# Reading the interface between a minibinder and mouse CLEC3A

The target is the C-type lectin domain of mouse C-type lectin domain family 3 member A (CLEC3A). The binding site spans one face of a helix and the loops beside it.

Target sequence: VHKKCYLASEGLKHYHEANEDCISKGGTLVVPRNSDEINALRDYGKRSLPGVNDFWLGINDMVTEGKFLDVHGFAVSFLNWDRAQPSGGKRENCVLFSQSAQGKWSDEACRSSKRYICE

Starting minibinder, 63 residues: GPPLIDFKSPAELRAAFAKPRNLQELQALYERASPATRRKFRKVIREVMLEANRKLYKEYLAQ

Predicted complex (target, then binder):
């Protein structure tokens, strides 16, 4: 039975460049669709990105503030925001997975350099 | 709102989804694709949306 395959990044990239790297490797930035996938990402991230708290998810609200879309531009129905998130408004349109927040999400400036996971 | 479009072929979808000049126009075009179109051409739409988003994100971030 095939399951999602994850590939952790070797370095840091801006959101767009991170997704381009994933595409060059046959995937896209990871988008967890339910709590089971959140838990799988927590486990995989701890093994493959030890000591790394934040990594990019393939989710943003660049088109319309507050309306979150995946890398294909489709609405994201499963949202896993950390308490008081999203907080950054139109300057923080990209989304981070946070290990210290038990896999909850926060927003971040898309031009920030972060680790990432491809799926 | 704007009338929905029943796209008839993958070629028609590819031609139309190459035209938007920004992320807002892309989303507006996607929203015009009828539910029947979205079901019938699901894989093609995923492909053209990713391609268009990649191009338009790059241009958006360069500003």
């Amino acid at each position: 039975v095939h399951k999602k395959c994850y590939l952790a990044s070797e370095g840091l990239k801006h959101y767009h460049e991170a997704n381009e790297d994933c595409i060059s490797k046959g995937g896209t930035l990871v988008v967890p669709r339910n709590s089971d996938e959140i838990n799988a990402l927590r486990d995989y991230g701890k093994r493959s990105l030890p000591g790394v708290n934040d990594f990019w998810l393939g989710i943003n609200d660049m088109v319309t503030e507050g309306k979150f879309l995946d890398v294909h531009g489709f609405a994201v129905s499963f949202l896993n925001w950390d308490r008081a998130q999203p907080s950054g408004g139109k300057r923080e349109n990209c989304v981070l997975f946070s290990q210290s927040a038990q896999g909850k999400w926060s927003d971040e400036a898309c031009r920030s350099s972060k680790r990432y996971i491809c799926e | 709102g704007p009338p929905l479009i029943d796209f008839k072929s993958p070629a028609e979808l590819r031609a139309a989804f190459a035209k938007p000049r920004n992320l807002q126009e892309l989303q507006a075009l996607y929203e015009r694709a009828s539910p029947a179109t979205r079901r019938k051409f699901r894989k093609v739409i995923r492909e053209v949306m990713l391609e268009a988003n990649r191009k338009l994100y790059k241009e958006y971030l360069a500003q």

The target's helix presents His16, Asn19, Glu20 and Ile23, while its loops supply Thr28, Met62, Val63 and the stretch from Leu69 to Phe74. The binder meets this surface with its second and third helices.

All structures and binding effects here are computed predictions, with no experimental measurements behind them. Each mutant is made from, and compared with, the working design, meaning the best one so far.

## A52Q

What happens when binder Ala52, in helix 3, becomes a longer, polar glutamine?

Result: The mutation is predicted to be roughly neutral and is not kept. Neither side chain makes lasting contact with the target, which probably explains the indifference.

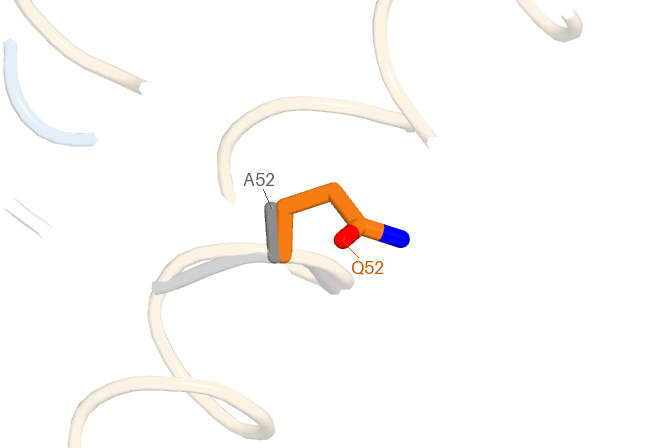
A52Q, with the old side chain gray and the new one orange; target residues, blue in the close-ups, are too distant to appear here. These views use one predicted model apiece and draw its polar contacts as dashes; the text follows the consensus of the predictions, so the two can differ.

## L23M + A62F

Does the binder benefit from methionine at position 23 in helix 2 and phenylalanine near the end of helix 3?

Result: Predicted affinity falls, and the pair is dropped. Binder Met23 rests against target Met62 and Val63, as leucine does. Phe62 gives up alanine's glancing contact with target Arg111 and finds no steady partner. These small differences do not reveal which mutation is responsible.

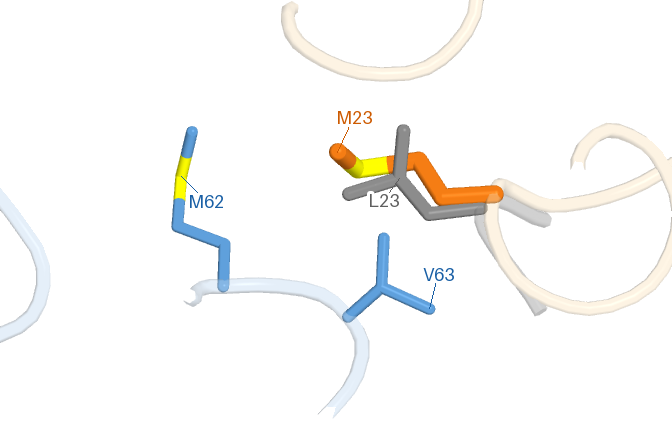
L23M beside target Met62 and Val63.

## Y30K + R54H

Suppose binder Tyr30 in helix 2 becomes lysine, and Arg54 in helix 3 becomes histidine. Which way does binding move?

Result: This is a predicted gain, and the mutant becomes the working design. Lys30 retains the contact with target Phe74 and adds a hydrogen bond to the Gly73 backbone. His54 lies against target Glu20 and Ile23 without arginine's salt bridge, and binder Lys58 now pairs with Glu20. This mutant alone cannot divide the credit.

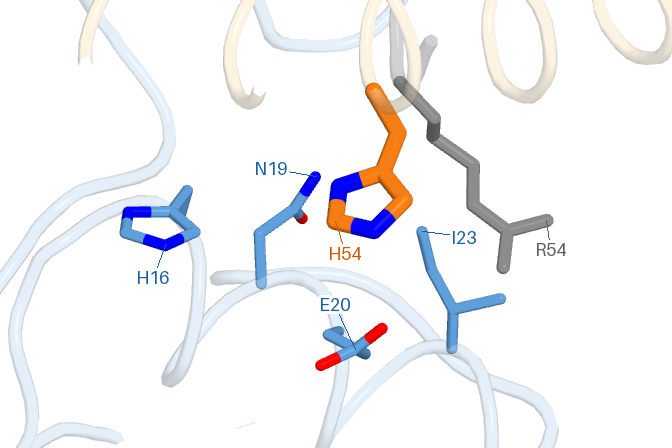
R54H among target His16, Asn19, Glu20 and Ile23.

## H54R

What if binder position 54 returns to arginine while Lys30 stays?

Result: The reversal is predicted to weaken binding, so His54 remains. Arg54 recovers its salt bridge to target Glu20, but binder Lys58 loses its own, and binder Asn53 loses a hydrogen bond to the target's Val71 backbone. The more compact histidine may leave its neighbors better placed.

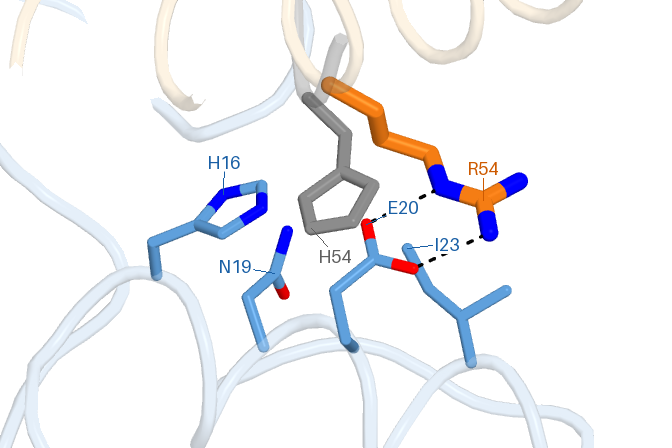
H54R with target His16, Asn19, Glu20 and Ile23.

## I45V + L50S

How does binder helix 3 respond to valine at position 45 and serine at 50?

Result: Predicted affinity falls sharply, and neither is kept. In the working design, Ile45 only grazes target Phe74, whereas Leu50 nestles among target Ile23, Thr28, Val71 and His72. The mutant cannot be reliably placed on the target, so its contacts are unknown. Losing leucine's nonpolar bulk is a plausible cause, though not an isolated one.

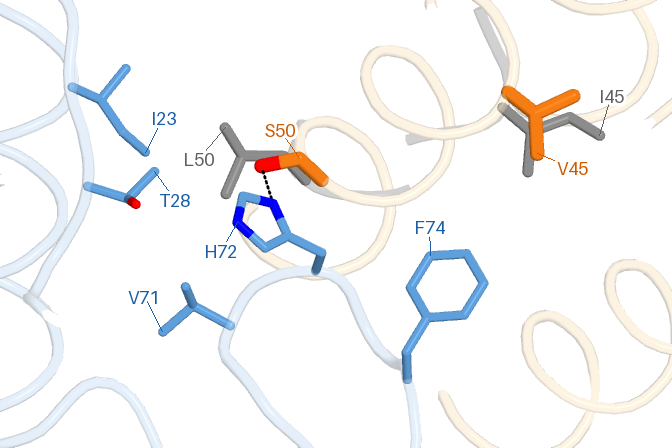
I45V + L50S near target Ile23, Thr28, Val71, His72 and Phe74.

## R46H

What does histidine do in place of binder Arg46, in helix 3?

Result: By the model, this mutant is much less likely to bind, and Arg46 stays. Arginine leans on target His72 and hydrogen-bonds to it, despite the nearby positive charge of target Arg33. His46 bonds to His72 through its backbone and rests on target Phe74 instead. Arginine's reach along His72 may matter more than the charge repulsion.

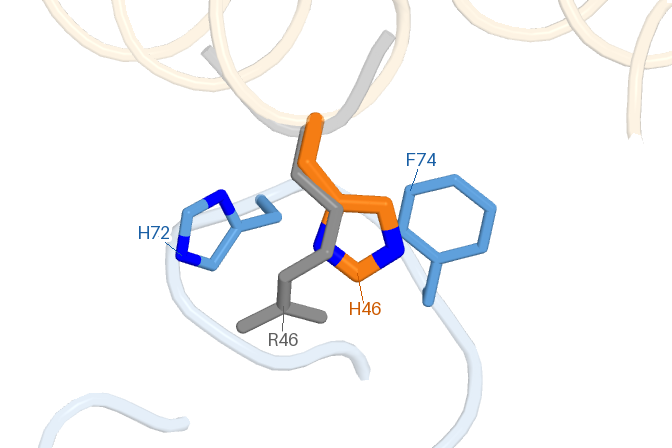
R46H beside target His72 and Phe74.

## L50A + N53S

What follows from shortening two side chains in binder helix 3, Leu50 to alanine and Asn53 to serine?

Result: A large predicted loss rules the pair out. The working design uses Leu50 to cover the patch around target Ile23, and Asn53 to hydrogen-bond to the backbone of target Val71 and His72. Shorter side chains could forfeit both roles, but there is no trustworthy bound arrangement to inspect.

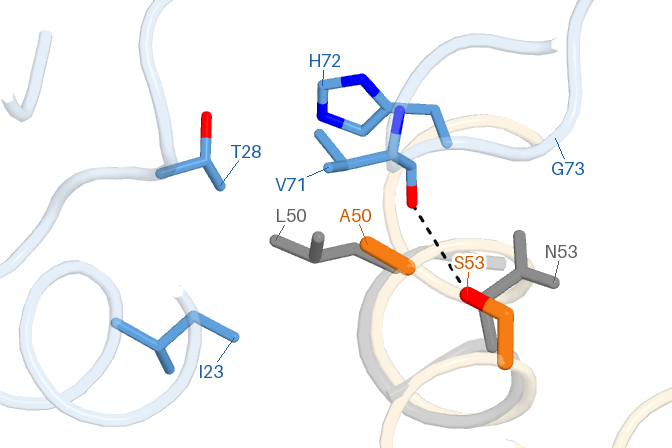
L50A + N53S with target Ile23, Thr28, Val71, His72 and Gly73.

## Y60K

Does it matter if binder Tyr60, late in helix 3, becomes lysine?

Result: Predicted affinity is about unchanged, and Tyr60 is retained. Both residues lie against target Met62, so lysine's hydrocarbon stem can apparently stand in for the ring in this design.

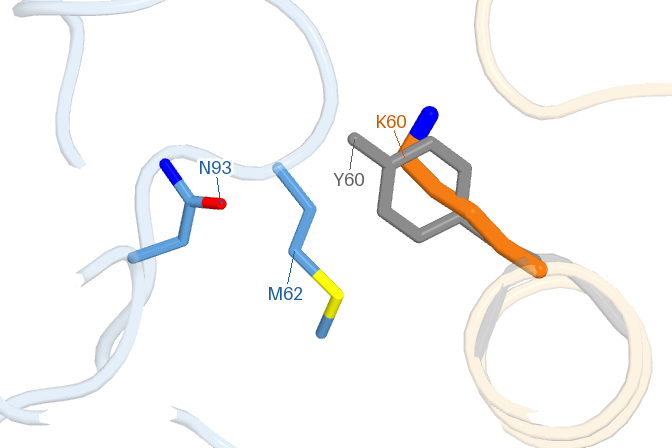
Y60K near target Met62 and Asn93.

## R38K + A62D

What about lysine for Arg38 and aspartate for Ala62, at opposite ends of binder helix 3?

Result: Predicted affinity rises, and both mutations enter the working design. Position 38 has no stable target contact before or after, and Asp62, like alanine, merely brushes target Arg111. Elsewhere, binder Gln27 and Lys30 settle against target Gly73, and binder Arg46 is no longer close to target Arg33, although the Lys58 salt bridge disappears. The mutated residues' own contacts do not explain the gain.

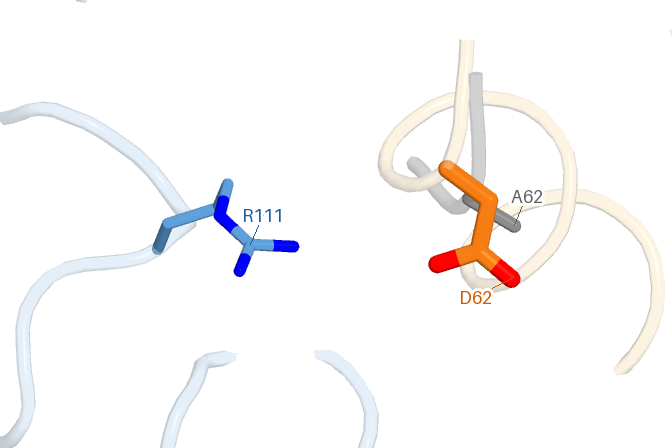
A62D beside target Arg111.

## H54R

With Lys38 and Asp62 in the binder, how does arginine fare at position 54?

Result: It is predicted to be strongly deleterious, and histidine stays. Arg54 forms its salt bridge with target Glu20, but binder Gln27 and Lys30 no longer rest against target Gly73. An added charge pair evidently need not improve the interface as a whole.

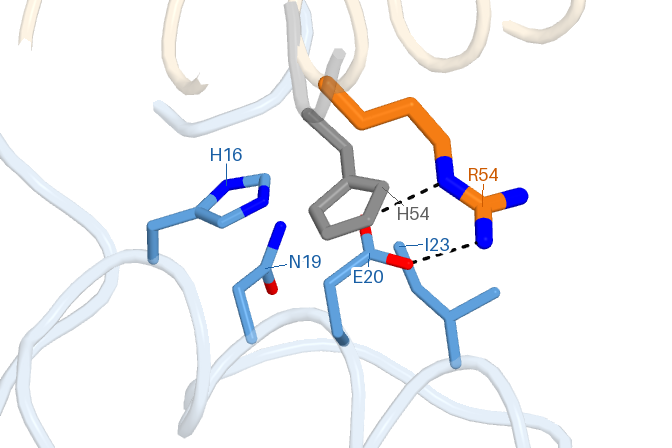
H54R facing target His16, Asn19, Glu20 and Ile23.

## L50M

What happens when binder Leu50 becomes methionine, also nonpolar and similar in size?

Result: The swap is predicted to weaken binding greatly and is discarded. Met50 still reaches target Ile23, Thr28 and His72, but misses Val71. The patch seems to suit leucine's branched shape, which a flexible, unbranched chain does not reproduce.

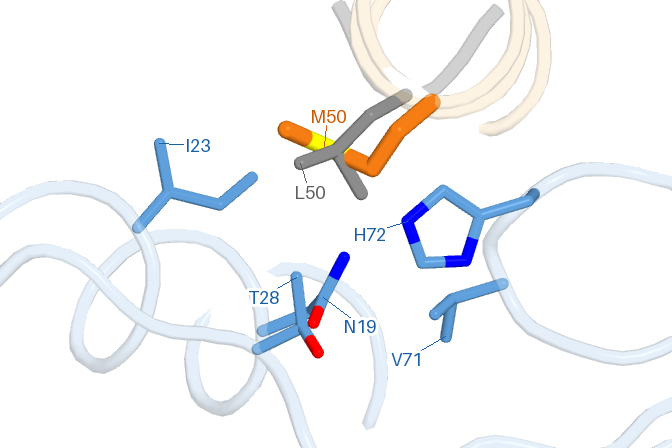
L50M among target Ile23, Thr28, Val71 and His72.

## K30Y

What if binder Lys30 goes back to its original tyrosine?

Result: The mutant is about as likely to bind, by the model, and Lys30 carries forward. Tyr30 keeps the contact with target Phe74 and lets go of Gly73. Together with the reversals at position 54, this suggests that R54H supplies most of the predicted gain from Y30K + R54H.

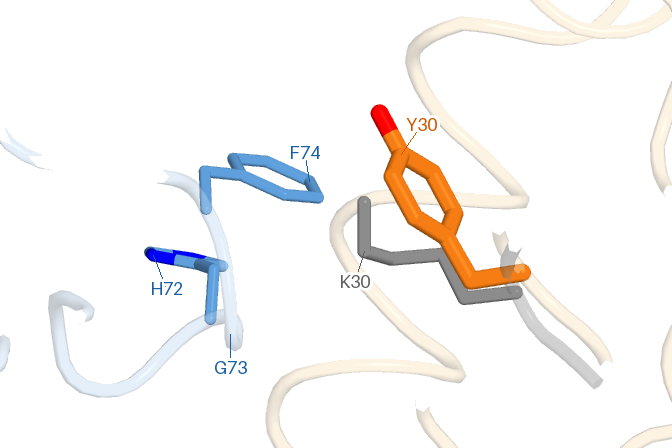
K30Y alongside target His72, Gly73 and Phe74.

## L50A + Y60V

How does the binder fare with alanine at position 50 and valine at 60?

Result: Predicted affinity drops steeply, leaving the working design as it is. Of leucine's target partners, Ala50 retains only His72. Val60 scarcely reaches target Met62 and lacks the hydrogen bond that Tyr60 now makes to target Asn93. Either could contribute, though the outcome fits the sensitivity already seen at position 50.

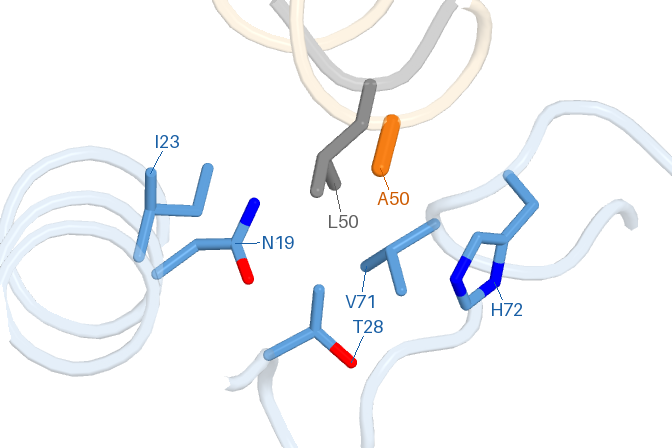
L50A with target Ile23, Thr28, Val71 and His72.

## Y60R

What does arginine offer in place of binder Tyr60?

Result: It brings a predicted loss and is set aside. Arg60 lies against target Met62 and hydrogen-bonds to its backbone, but gives up the bond to target Asn93. That bond may matter: the roughly neutral Y60K comes from an earlier design in which Tyr60 lacks it.

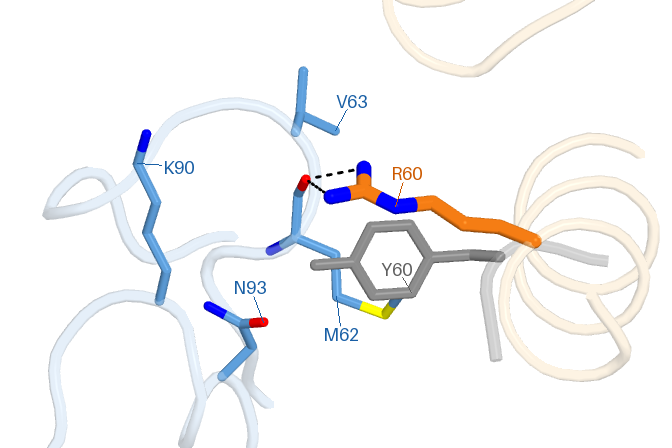
Y60R near target Met62, Val63, Lys90 and Asn93.

## R46S + Y60L

Now give the binder serine at position 46 and leucine at 60. What should we expect?

Result: The mutant is far less likely to bind, by the model, and is not adopted. Ser46 still hydrogen-bonds to target His72 but no longer lies along it. Leu60 keeps target Met62 and loses the bond to Asn93. Each replacement preserves only part of the old role, and their costs cannot be separated.

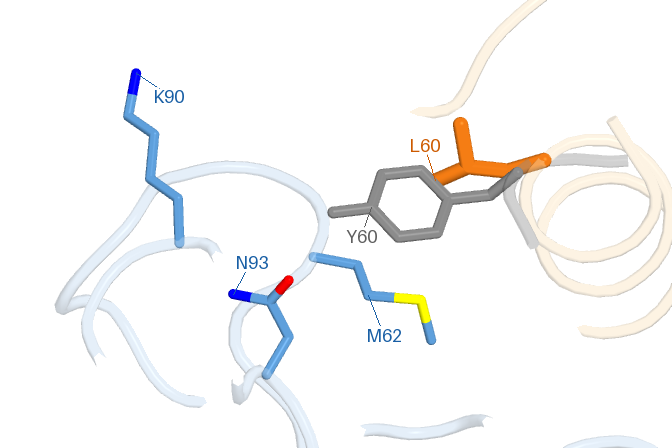
Y60L beside target Met62, Lys90 and Asn93.

## M49Q + Y57N

What happens when glutamine and asparagine replace Met49 and Tyr57 in binder helix 3?

Result: The pair is predicted to be highly deleterious and is dropped. Gln49 keeps methionine's contact with target His72 and adds Phe74. Tyr57 touches target Tyr15, Asn60 and Met62 and hydrogen-bonds to Asn60, whereas Asn57 retains only Met62. Binder Gln27 also loses its hold on target Leu69 and Gly73. Burying polar amides may be costly at either mutated position.

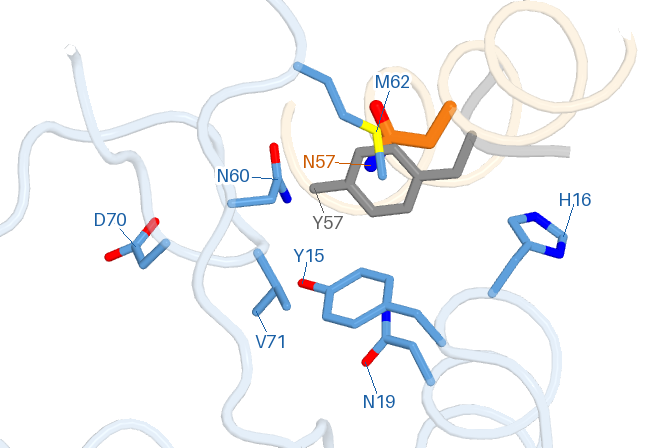
Y57N with nearby target residues, including Tyr15, Asn60 and Met62.

## Y57V

And if binder Tyr57 alone changes, this time to valine?

Result: The mutation is predicted to strengthen binding and joins the working design. Val57 gives up target Tyr15 and Asn60, keeps Met62 and picks up His16. Binder Leu23 also gains contact with target Val63, and binder Lys30 hydrogen-bonds to the target's Gly73 backbone. A compact nonpolar side chain may fit here better than bulky tyrosine, without the burial cost of asparagine.

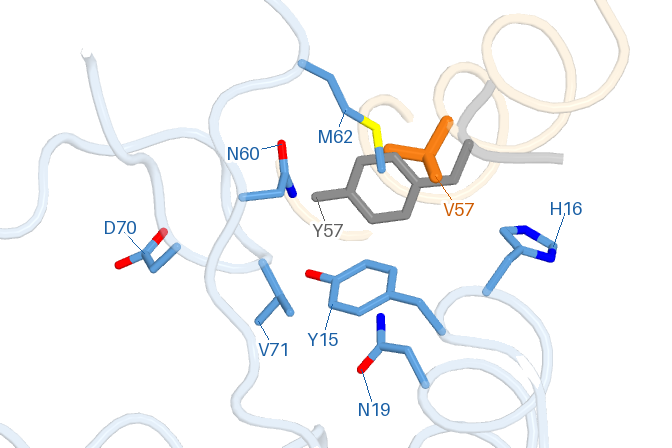
Y57V amid target residues including Tyr15, His16, Asn60 and Met62.

## Q27R + D62N

What comes of arginine for binder Gln27 in helix 2, together with asparagine for Asp62?

Result: Predicted affinity falls, so neither is kept. Gln27 rests on target Val63 and Leu69 and hydrogen-bonds to the Gly73 backbone. Arg27 instead bonds to target Thr64 and sits against Lys67, another positive charge. Binder Asn62 gains a hydrogen bond to target His16. The changes at position 27 look the likelier cause, but that remains an inference.

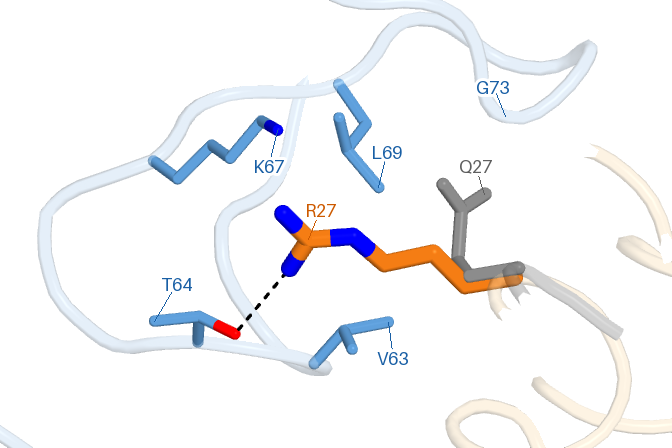
Q27R with target Val63, Thr64, Lys67, Leu69 and Gly73.

## The final design and what the target wants

The best design overall carries Y30K + R38K + R54H + Y57V + A62D. Its interface is confidently modelled, and it represents a large predicted gain over the start.

Final sequence: GPPLIDFKSPAELRAAFAKPRNLQELQALKERASPATKRKFRKVIREVMLEANHKLVKEYLDQ

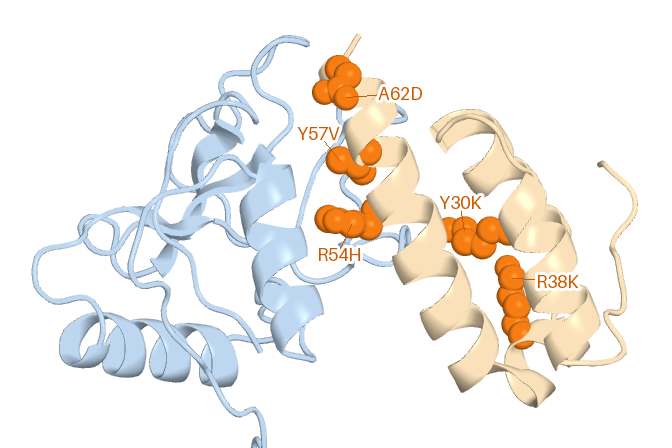
The final complex, with the target pale blue, the binder pale orange and side chains that differ from the start as orange spheres.

The predictions favor an interface centered on binder helix 3. Position 50 calls for leucine, fitted among target Ile23, Thr28, Val71 and His72. Position 46 favors a long arginine that both covers and hydrogen-bonds to target His72. Binder Met49 and Asn53 engage the same loop, though neither is tested alone.

Farther along, the predictions prefer histidine at binder position 54, where it finally hydrogen-bonds to target His16 and Asn19, and a small nonpolar valine at 57, against target His16 and Met62. Binder Tyr60 links target Met62 and Asn93, and no replacement tried improves on it. In helix 2, the modelled contacts support keeping Leu23 and Gln27, while position 30 accepts lysine or tyrosine.

The predictions argue against shrinking or reshaping binder Leu50, shortening Arg46, and placing arginine at 54 or 60, even where it adds a polar contact. More tentatively, they disfavor paired amides at 49 and 57, and a positive charge at 27 beside target Lys67.